Antibody Fv design against the TMPRSS11F SEA domain

A leucine on a strand, with other hydrophobic side chains beside it and charged ones farther out, marked this site on the SEA domain of human transmembrane protease serine 11F. All structures and effects described here were computed, and none was measured by experiment.

Target sequence: KSFYYLASFKVTNIKYKENYGIRSSREFIERSHQIERMMSRIFRHSSVGGRFIKSHVIKLSPDEQGVDILIVLIFRYPSTDSAEQIKKKIEKALYQSLKTKQLSLTINKPSFRLTPIDS

Starting Fv: VH: QVQLVQSGAEVKKPGASVKVSCKASGYTFTKYNINWMRQAPGQGLEWMGWITPSSRIKTYADKFQGRVTFTLDTSISTAYMELSRLRSDDTAVYYCARSIIFLGRGNFDKWGQGTLVTVSS VL: DVVMTQSPLSLPVTLGQPASISCRSSQSLVNFIGKTLLHWYLQKPGQSPQLLIYLASNRAWGVPDRFSGSGSGTDFTLKISRVEAEDVGVYYCMQSVEFPYTFGQGTKLEIK

The two are predicted to dock like this:
Amino acid sequence: KSFYYLASFKVTNIKYKENYGIRSSREFIERSHQIERMMSRIFRHSSVGGRFIKSHVIKLSPDEQGVDILIVLIFRYPSTDSAEQIKKKIEKALYQSLKTKQLSLTINKPSFRLTPIDS
Amino acid sequence: QVQLVQSGAEVKKPGASVKVSCKASGYTFTKYNINWMRQAPGQGLEWMGWITPSSRIKTYADKFQGRVTFTLDTSISTAYMELSRLRSDDTAVYYCARSIIFLGRGNFDKWGQGTLVTVSS
Amino acid sequence: DVVMTQSPLSLPVTLGQPASISCRSSQSLVNFIGKTLLHWYLQKPGQSPQLLIYLASNRAWGVPDRFSGSGSGTDFTLKISRVEAEDVGVYYCMQSVEFPYTFGQGTKLEIK
Repeated sequence: KSFYYLASFKVTNIKYKENYGIRSSREFIERSHQIERMMSRIFRHSSVGGRFIKSHVIKLSPDEQGVDILIVLIFRYPSTDSAEQIKKKIEKALYQSLKTKQLSLTINKPSFRLTPIDS
Repeated sequence: QVQLVQSGAEVKKPGASVKVSCKASGYTFTKYNINWMRQAPGQGLEWMGWITPSSRIKTYADKFQGRVTFTLDTSISTAYMELSRLRSDDTAVYYCARSIIFLGRGNFDKWGQGTLVTVSS
Repeated sequence: DVVMTQSPLSLPVTLGQPASISCRSSQSLVNFIGKTLLHWYLQKPGQSPQLLIYLASNRAWGVPDRFSGSGSGTDFTLKISRVEAEDVGVYYCMQSVEFPYTFGQGTKLEIK
């Protein structure tokens, strides 16, 4: 079964560009692909790596410290599993990856928020 | 039984702020998004944004970014919308409405009764 | 922003007759997982809006089966098979595929 999660976090080493508000713009598409590749690096070789399907950037928003990211994360788990227990596994995998992996974008760890969503 | 009850009408001067409350009852508050809309007199509906109570993930329509703030008090199942630097064209009925926590779903199946905010000098 | 265009804006209907309201979007309303994010609301005089149809074709709880929604991509229709007096009000389509969520201008249905 596919489990969908809405996530929000800040990236502090990039500046907001006006065209990030336009999903068809080159700037939005390129930045979104970079962020989606980063999500793959975070989760693919982690405790949830066999469960990660993909991510999809929804929105990039201005922030004083960089750019706010709104993104969907998709994982595969047995249909009997709890979305809240899976959420804890995702959070643990994220925090471990942020400690151990070199990433070109700097995620503000305290800004990370995650909630199960219905699909 | 599911209800969203909003605070009463407000009259404000330009430059002031307003905070509208939306108290939920009859359901598990953290299982639904709270959306905010407004409707100027004789006009159509305008979406202002939403907040997810369980995680406080939120989105503001770009038009309101920098002027609107959504907050919650989960202990009393209440959502708040504060709009600052009011101007006369902010005169409207403000609505809260719930939706399931699903990205992009616009099934606002329960709405508050509306709160008239009048901005005049 | 996604522009939602309704027609007609005013719809006088004889009681008991069918009614049809069109809604067009400036871009596809199919999201990345294949759902069509188009919804219909009715705002009766002096009331808050109420949900009629979600995801283009699903009736909300308690909505009579004389209401039906159809369409795909950018063209959508709400139909009322037999208009009743309680159907008077303003009908809005809304997209939720892209922020900000946007509503059509409204269609005012009246009994003539």

Numbering is sequential along each chain. Binder residues are labelled heavy or light, and unlabelled residues are the target's.

At the start, that leucine, L6, met heavy W50, heavy I57 and heavy L103. Light F32 and light F99 lay against I58, heavy D62 formed a salt bridge with K59, and CDR-H3 ran along I117 to S119. Each variant was made from the best design so far, called the parent.

1. The changes were heavy T to I at position 52, heavy I to V at 101 and light I to F at 33. The old side chains touched T115, I117 and Y4, respectively. Next to the parent, the variant was predicted to bind about equally well. Light F33 added S119, but heavy V101 lost the backbone hydrogen bond to D118, perhaps offsetting the gain.

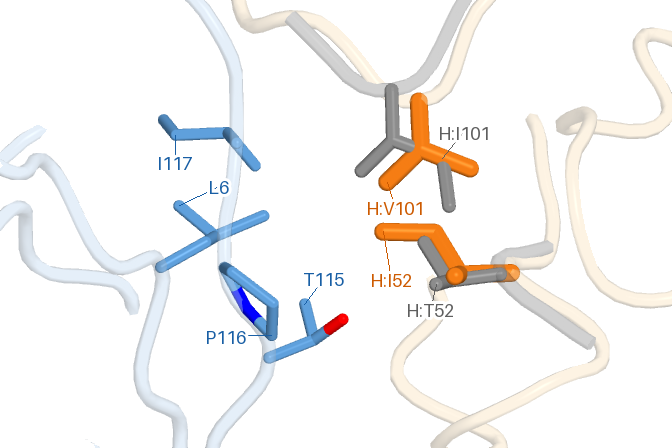
Heavy I to V at 101 and T to I at 52 near L6, T115 and I117, with old side chains gray, new ones orange and target residues blue. Only one of the repeated predictions is pictured each time, with dashes for its possible hydrogen bonds; the discussion ignores those that don't recur across predictions.

2. Heavy T to I at position 52 and I to V at 101 returned, beside T115 and I117, with light L to A at 37, which had no stable target contact. This set slightly strengthened predicted binding and became the parent. Heavy I52 grazed L6 and T115, heavy V101 kept the D118 bond, and heavy W50 reached L70. Light A37 stayed off the target, so any contribution was presumably indirect.

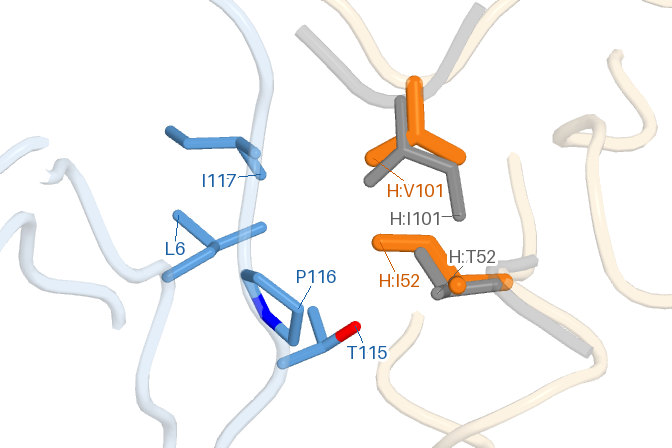
Heavy I to V at 101 and T to I at 52, with L6, T115, P116 and I117.

3. The heavy chain took N to A at position 33, I to T at 52, I to R at 100 and V to I at 101. Of these, only heavy I52 (L6, T115) and heavy V101 (I117, D118) had reached the target. With these changes, the modelled hold was essentially unchanged. Heavy R100 formed a salt bridge with D118, possibly balanced by contacts lost elsewhere at L70 and K59.

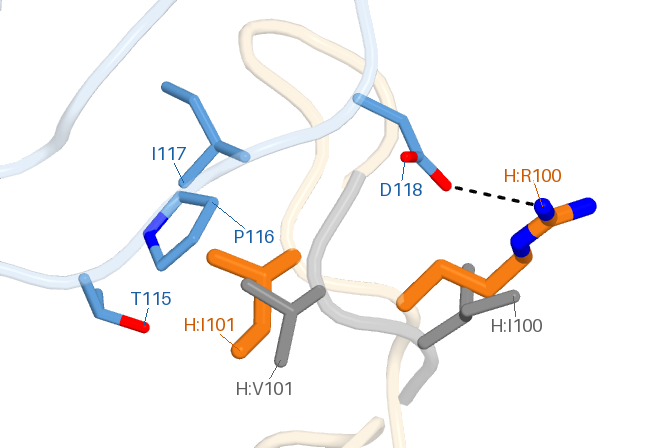
Heavy V to I at 101 and I to R at 100 beside T115 to D118.

4. Heavy I to M at position 57 and L to N at 103 came with light F to S at 32 and K to L at 35. Heavy I57 had covered L6 to S8 and R113, heavy L103 now met I117 and D118, light F32 touched H56 and V72, and light K35 grazed S119. Compared with the parent, predicted binding was far worse. No reliable pose emerged; losing several hydrophobic contacts together was a plausible cause.

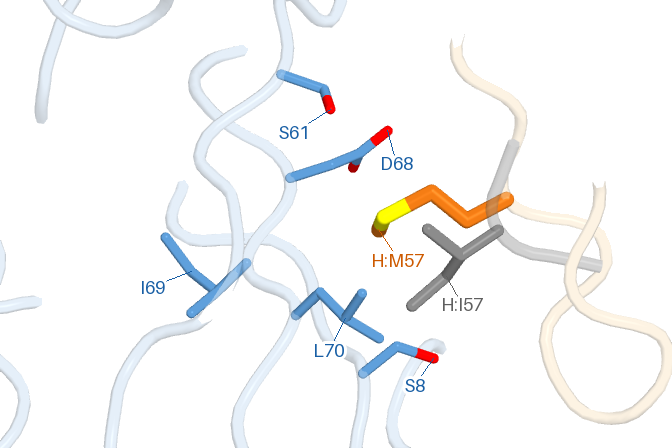
Heavy I to M at 57 with S8, S61 and L70, the old binder overlaid on the new pose.

5. Heavy S to D at position 55 and light I to F at 33 replaced residues touching T115 and Y4, while heavy R to K at 105 lay off the interface. These loop changes left predicted binding about as it was. Heavy D55 paired with K87 and hydrogen-bonded to T115, but packing lost at A7, L70 and V72 may have cancelled the benefit.

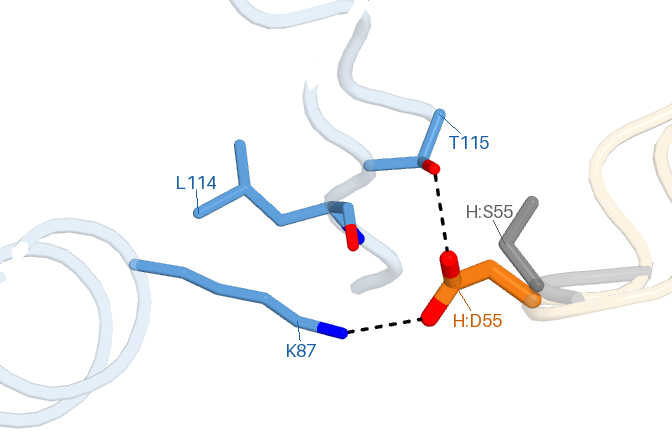
Heavy S to D at 55 with K87, L114 and T115.

6. The heavy chain took W to F at position 50, I to N at 57, V to R at 101 and L to K at 103. The first two had covered L6 and its neighbours, the others I117 and D118. With these changes, the predicted hold loosened greatly. The binder could not be placed with confidence, probably because polar and charged side chains suited these hydrophobic surfaces poorly.

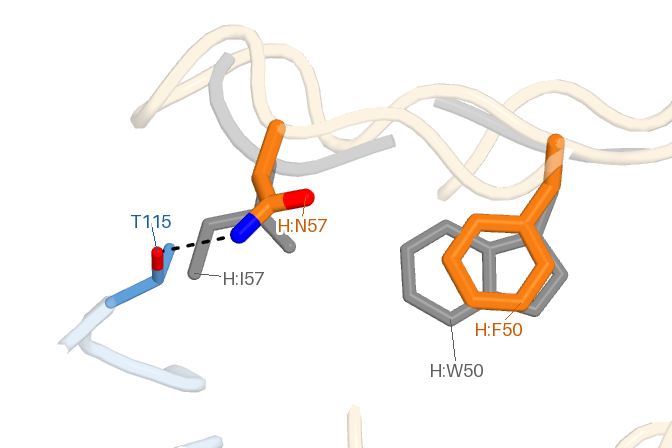
Heavy I to N at 57 and W to F at 50 with T115, the old binder overlaid on the new pose.

7. Heavy G to S at position 104 added a side chain where CDR-H3 had no lasting contact. The variant was expected to bind about as well as the parent. The serine only brushed L6, which offers a hydroxyl little to pair with.

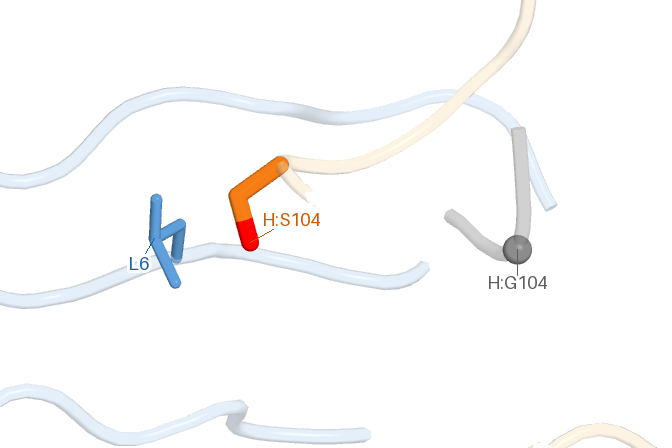
Heavy G to S at 104 near L6, the old binder overlaid on the new pose.

8. Heavy R to G at position 56 removed a side chain with no regular target partner. This CDR-H2 change left computed binding much as it was. The glycine made no contact either, suggesting that the arginine was dispensable.

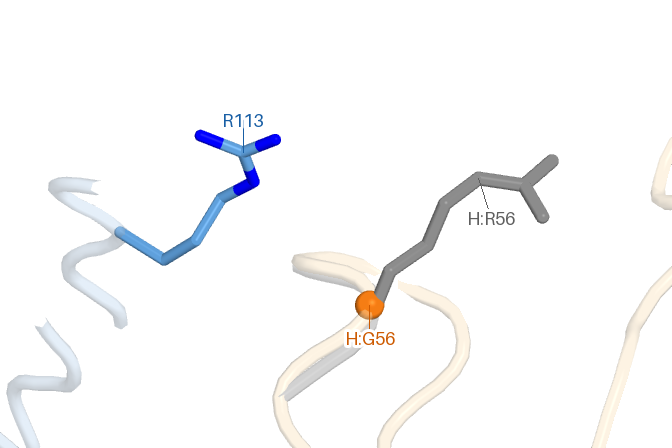
Heavy R to G at 56 near R113.

9. Light K to T at position 35 shortened a residue that had skimmed S119. With threonine, the modelled hold hardly changed. The contact disappeared and had apparently been worth little.

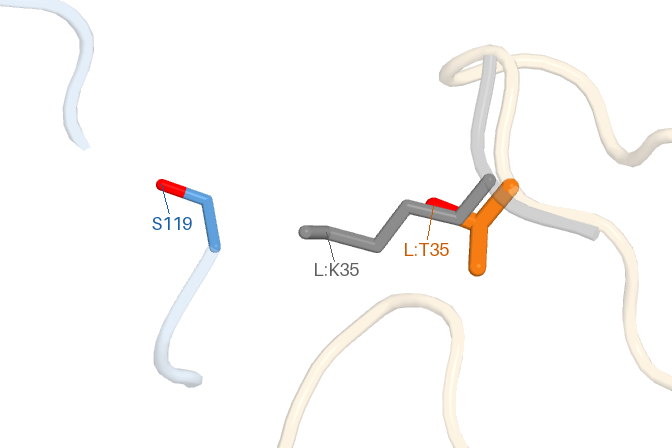
Light K to T at 35 near S119.

10. Heavy R to I at position 56, V to I at 101 and L to K at 103 joined light E to D at 98. The first had no partner, the next two met I117 and D118, and the last touched R23. Against the parent, the variant was predicted to bind worse. Heavy I56 reached R113 and light D98 formed a salt bridge with R23, but both CDR-H3 backbone bonds to D118 vanished, which probably mattered more.

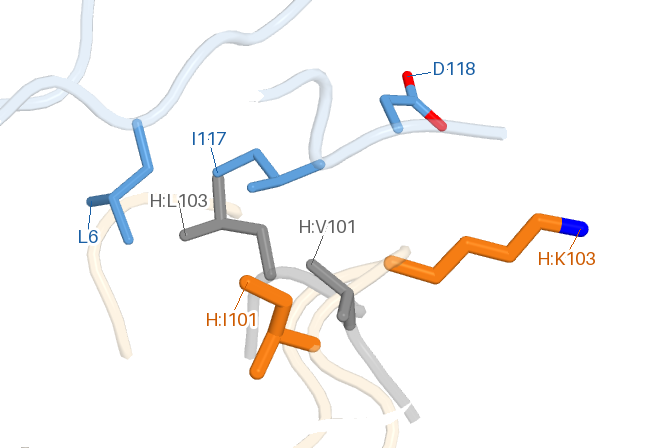
Heavy L to K at 103 and V to I at 101 with L6, I117 and D118, the old binder overlaid on the new pose.

11. The heavy chain took S to D at position 55, R to G at 56 and F to E at 108. Only the serine had touched the target, at T115. The combination probably weakened predicted binding. Heavy D55 again paired with K87, while heavy F102 traded D118 for L6. Heavy E108 made no contact, but replacing a ring with a charge may have unsettled the base of CDR-H3.

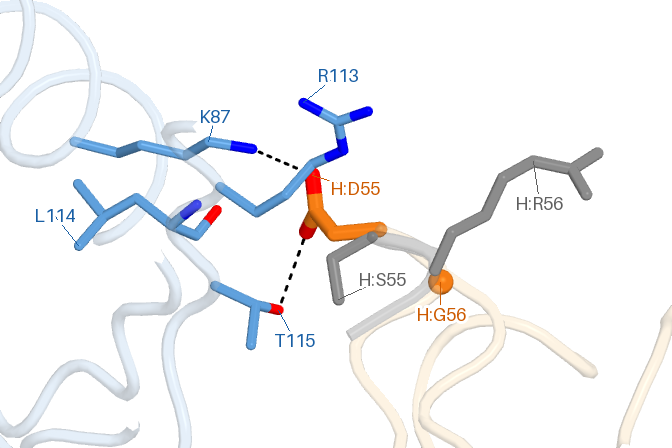
Heavy S to D at 55 and R to G at 56 with K87 and R113 to T115.

12. Heavy N to S at position 33, S to N at 55 and V to I at 101 came with light N to K at 58. Heavy S55 had touched T115, heavy V101 had met I117 and D118, and neither asparagine had a partner. With these changes, the computed hold loosened. Heavy N55 hydrogen-bonded to R113 and L114, but heavy I101 and heavy Y60 lost their backbone bonds to D118 and K59, possibly a poor exchange.

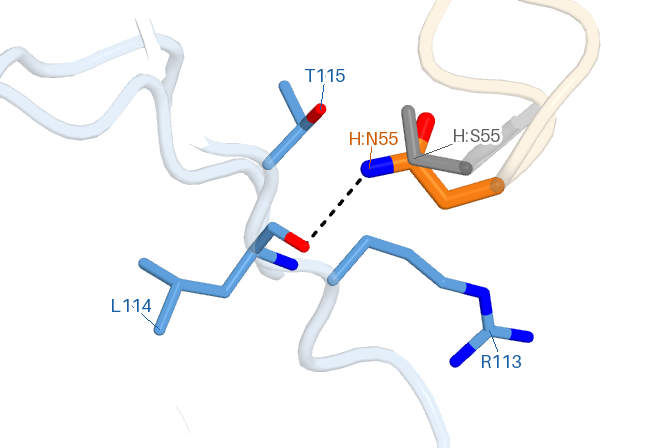
Heavy S to N at 55 with R113, L114 and T115.

13. The heavy chain took V to I at position 101, R to K at 105, N to V at 107 and D to T at 109. Only the valine had engaged the target, at I117 and D118. Variant and parent were predicted to bind about equally. Heavy K105 bonded to the S119 backbone while heavy F102 left D118 and S119, seemingly an even trade.

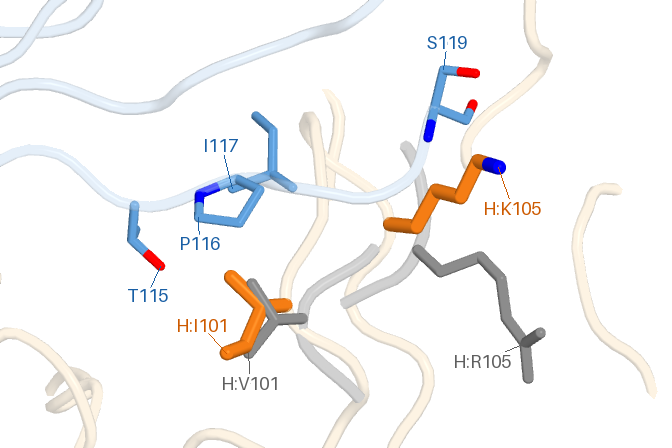
Heavy V to I at 101 and R to K at 105 with T115, I117 and S119.

14. Heavy L to K at position 103 was made alone, replacing a leucine that rested on I117 and bonded to the D118 backbone. This CDR-H3 change weakened predicted binding. The lysine lay along I117 to S119 and hydrogen-bonded to the backbone there, while heavy F102 shifted to V72. Placing a charge in hydrophobic surroundings likely cost more than those bonds returned, consistent with variants 6 and 10.

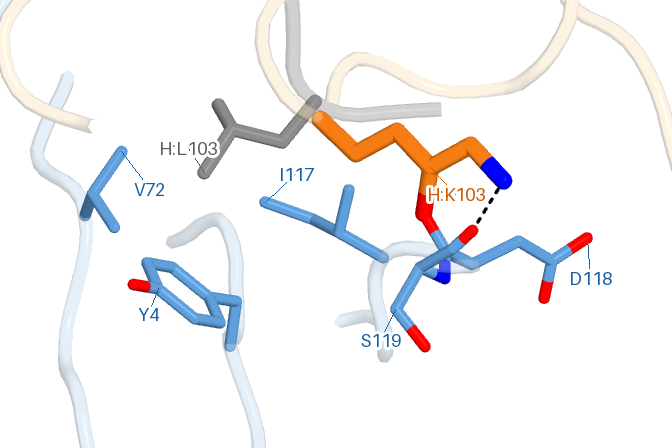
Heavy L to K at 103 with Y4, V72 and I117 to S119.

15. Light F to Y at position 99 added a hydroxyl to a ring lying against I58, K59 and L70. With tyrosine, the predicted hold tightened, and this variant became the parent. The ring kept I58 and K59 but left L70, so its own contacts did not explain the gain.

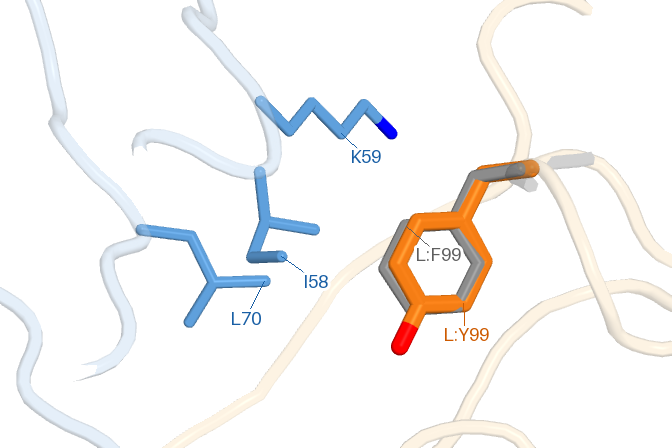
Light F to Y at 99 with I58, K59 and L70.

16. Heavy I to V at position 57, V to N at 101 and L to I at 103 joined light E to W at 98. In this parent, heavy I57 spanned L6 to S8, R113 and L114, heavy V101 met I117 and D118, heavy L103 touched I58 and V72, and light E98 paired with R23. The variant was predicted to bind about as well as the parent. Heavy V57 kept only S8 and R113, and light W98 gave up the salt bridge. Backbone bonds from heavy N101 and heavy I103 to D118, and a bond from heavy N101 to P116, may have compensated.

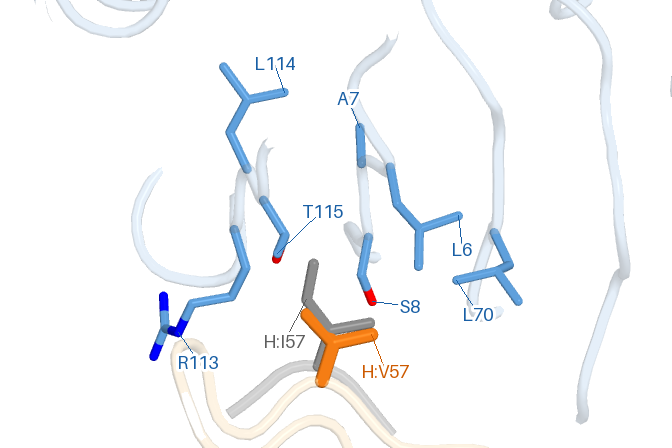
Heavy I to V at 57 with L6 to S8, L70 and R113 to T115.

17. Heavy S to D at position 55 came with light I to F at 33, Y to F at 99 and P to L at 100. The serine had touched T115, the isoleucine Y4, and the tyrosine I58 and K59, while the proline had no partner. Together the changes slightly strengthened predicted binding and were kept. Heavy D55 paired with K87, light F33 added D118, light F99 met L6, I58 and I117, and light L100 reached R23, I58 and K59. Broader light-chain packing may have outweighed the lost bond between heavy V101 and D118, though no change was isolated.

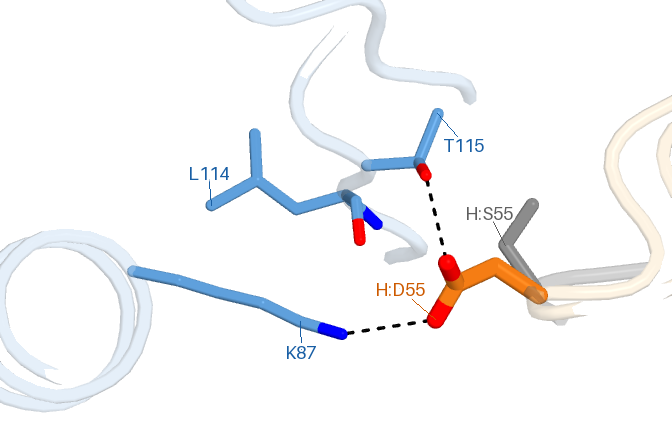
Heavy S to D at 55 beside K87, L114 and T115.

Variant 17 was the best design overall, with a confidently modelled interface and far better predicted binding than the start. It carried heavy I52, heavy V101 and light A37 from variant 2, plus heavy D55, light F33 and light L100. Light position 99 had returned to phenylalanine.

Final Fv: VH: QVQLVQSGAEVKKPGASVKVSCKASGYTFTKYNINWMRQAPGQGLEWMGWIIPSDRIKTYADKFQGRVTFTLDTSISTAYMELSRLRSDDTAVYYCARSIVFLGRGNFDKWGQGTLVTVSS VL: DVVMTQSPLSLPVTLGQPASISCRSSQSLVNFFGKTALHWYLQKPGQSPQLLIYLASNRAWGVPDRFSGSGSGTDFTLKISRVEAEDVGVYYCMQSVEFLYTFGQGTKLEIK

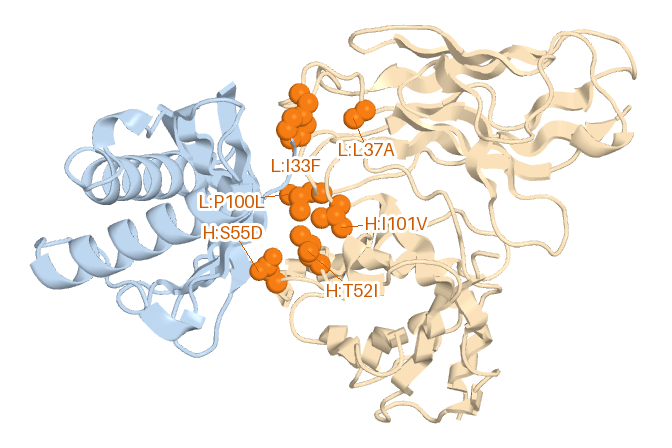
The final complex, with the target pale blue, the binder pale orange and side chains that differ from the start as orange spheres.

The predictions favored hydrophobic cover over the target's strands: heavy W50 and heavy I57 around L6, light F32 and light F33 at Y4, and an aromatic residue at light 99 beside light L100 over I58. Tyrosine did better than phenylalanine at light 99 as a single change but was untested beside that leucine. At the rim, the favored design set acidic residues against basic ones, with heavy D55 facing K87, heavy D62 facing K59 and light E98 facing R23, although adding a salt bridge did not reliably help.

The predictions also favored an aliphatic side chain at heavy 103, even though CDR-H3 was absent from the final contacts. Lysine there was the clearest single change to avoid. The largest predicted losses came when several hydrophobic contact residues were made polar or charged at once.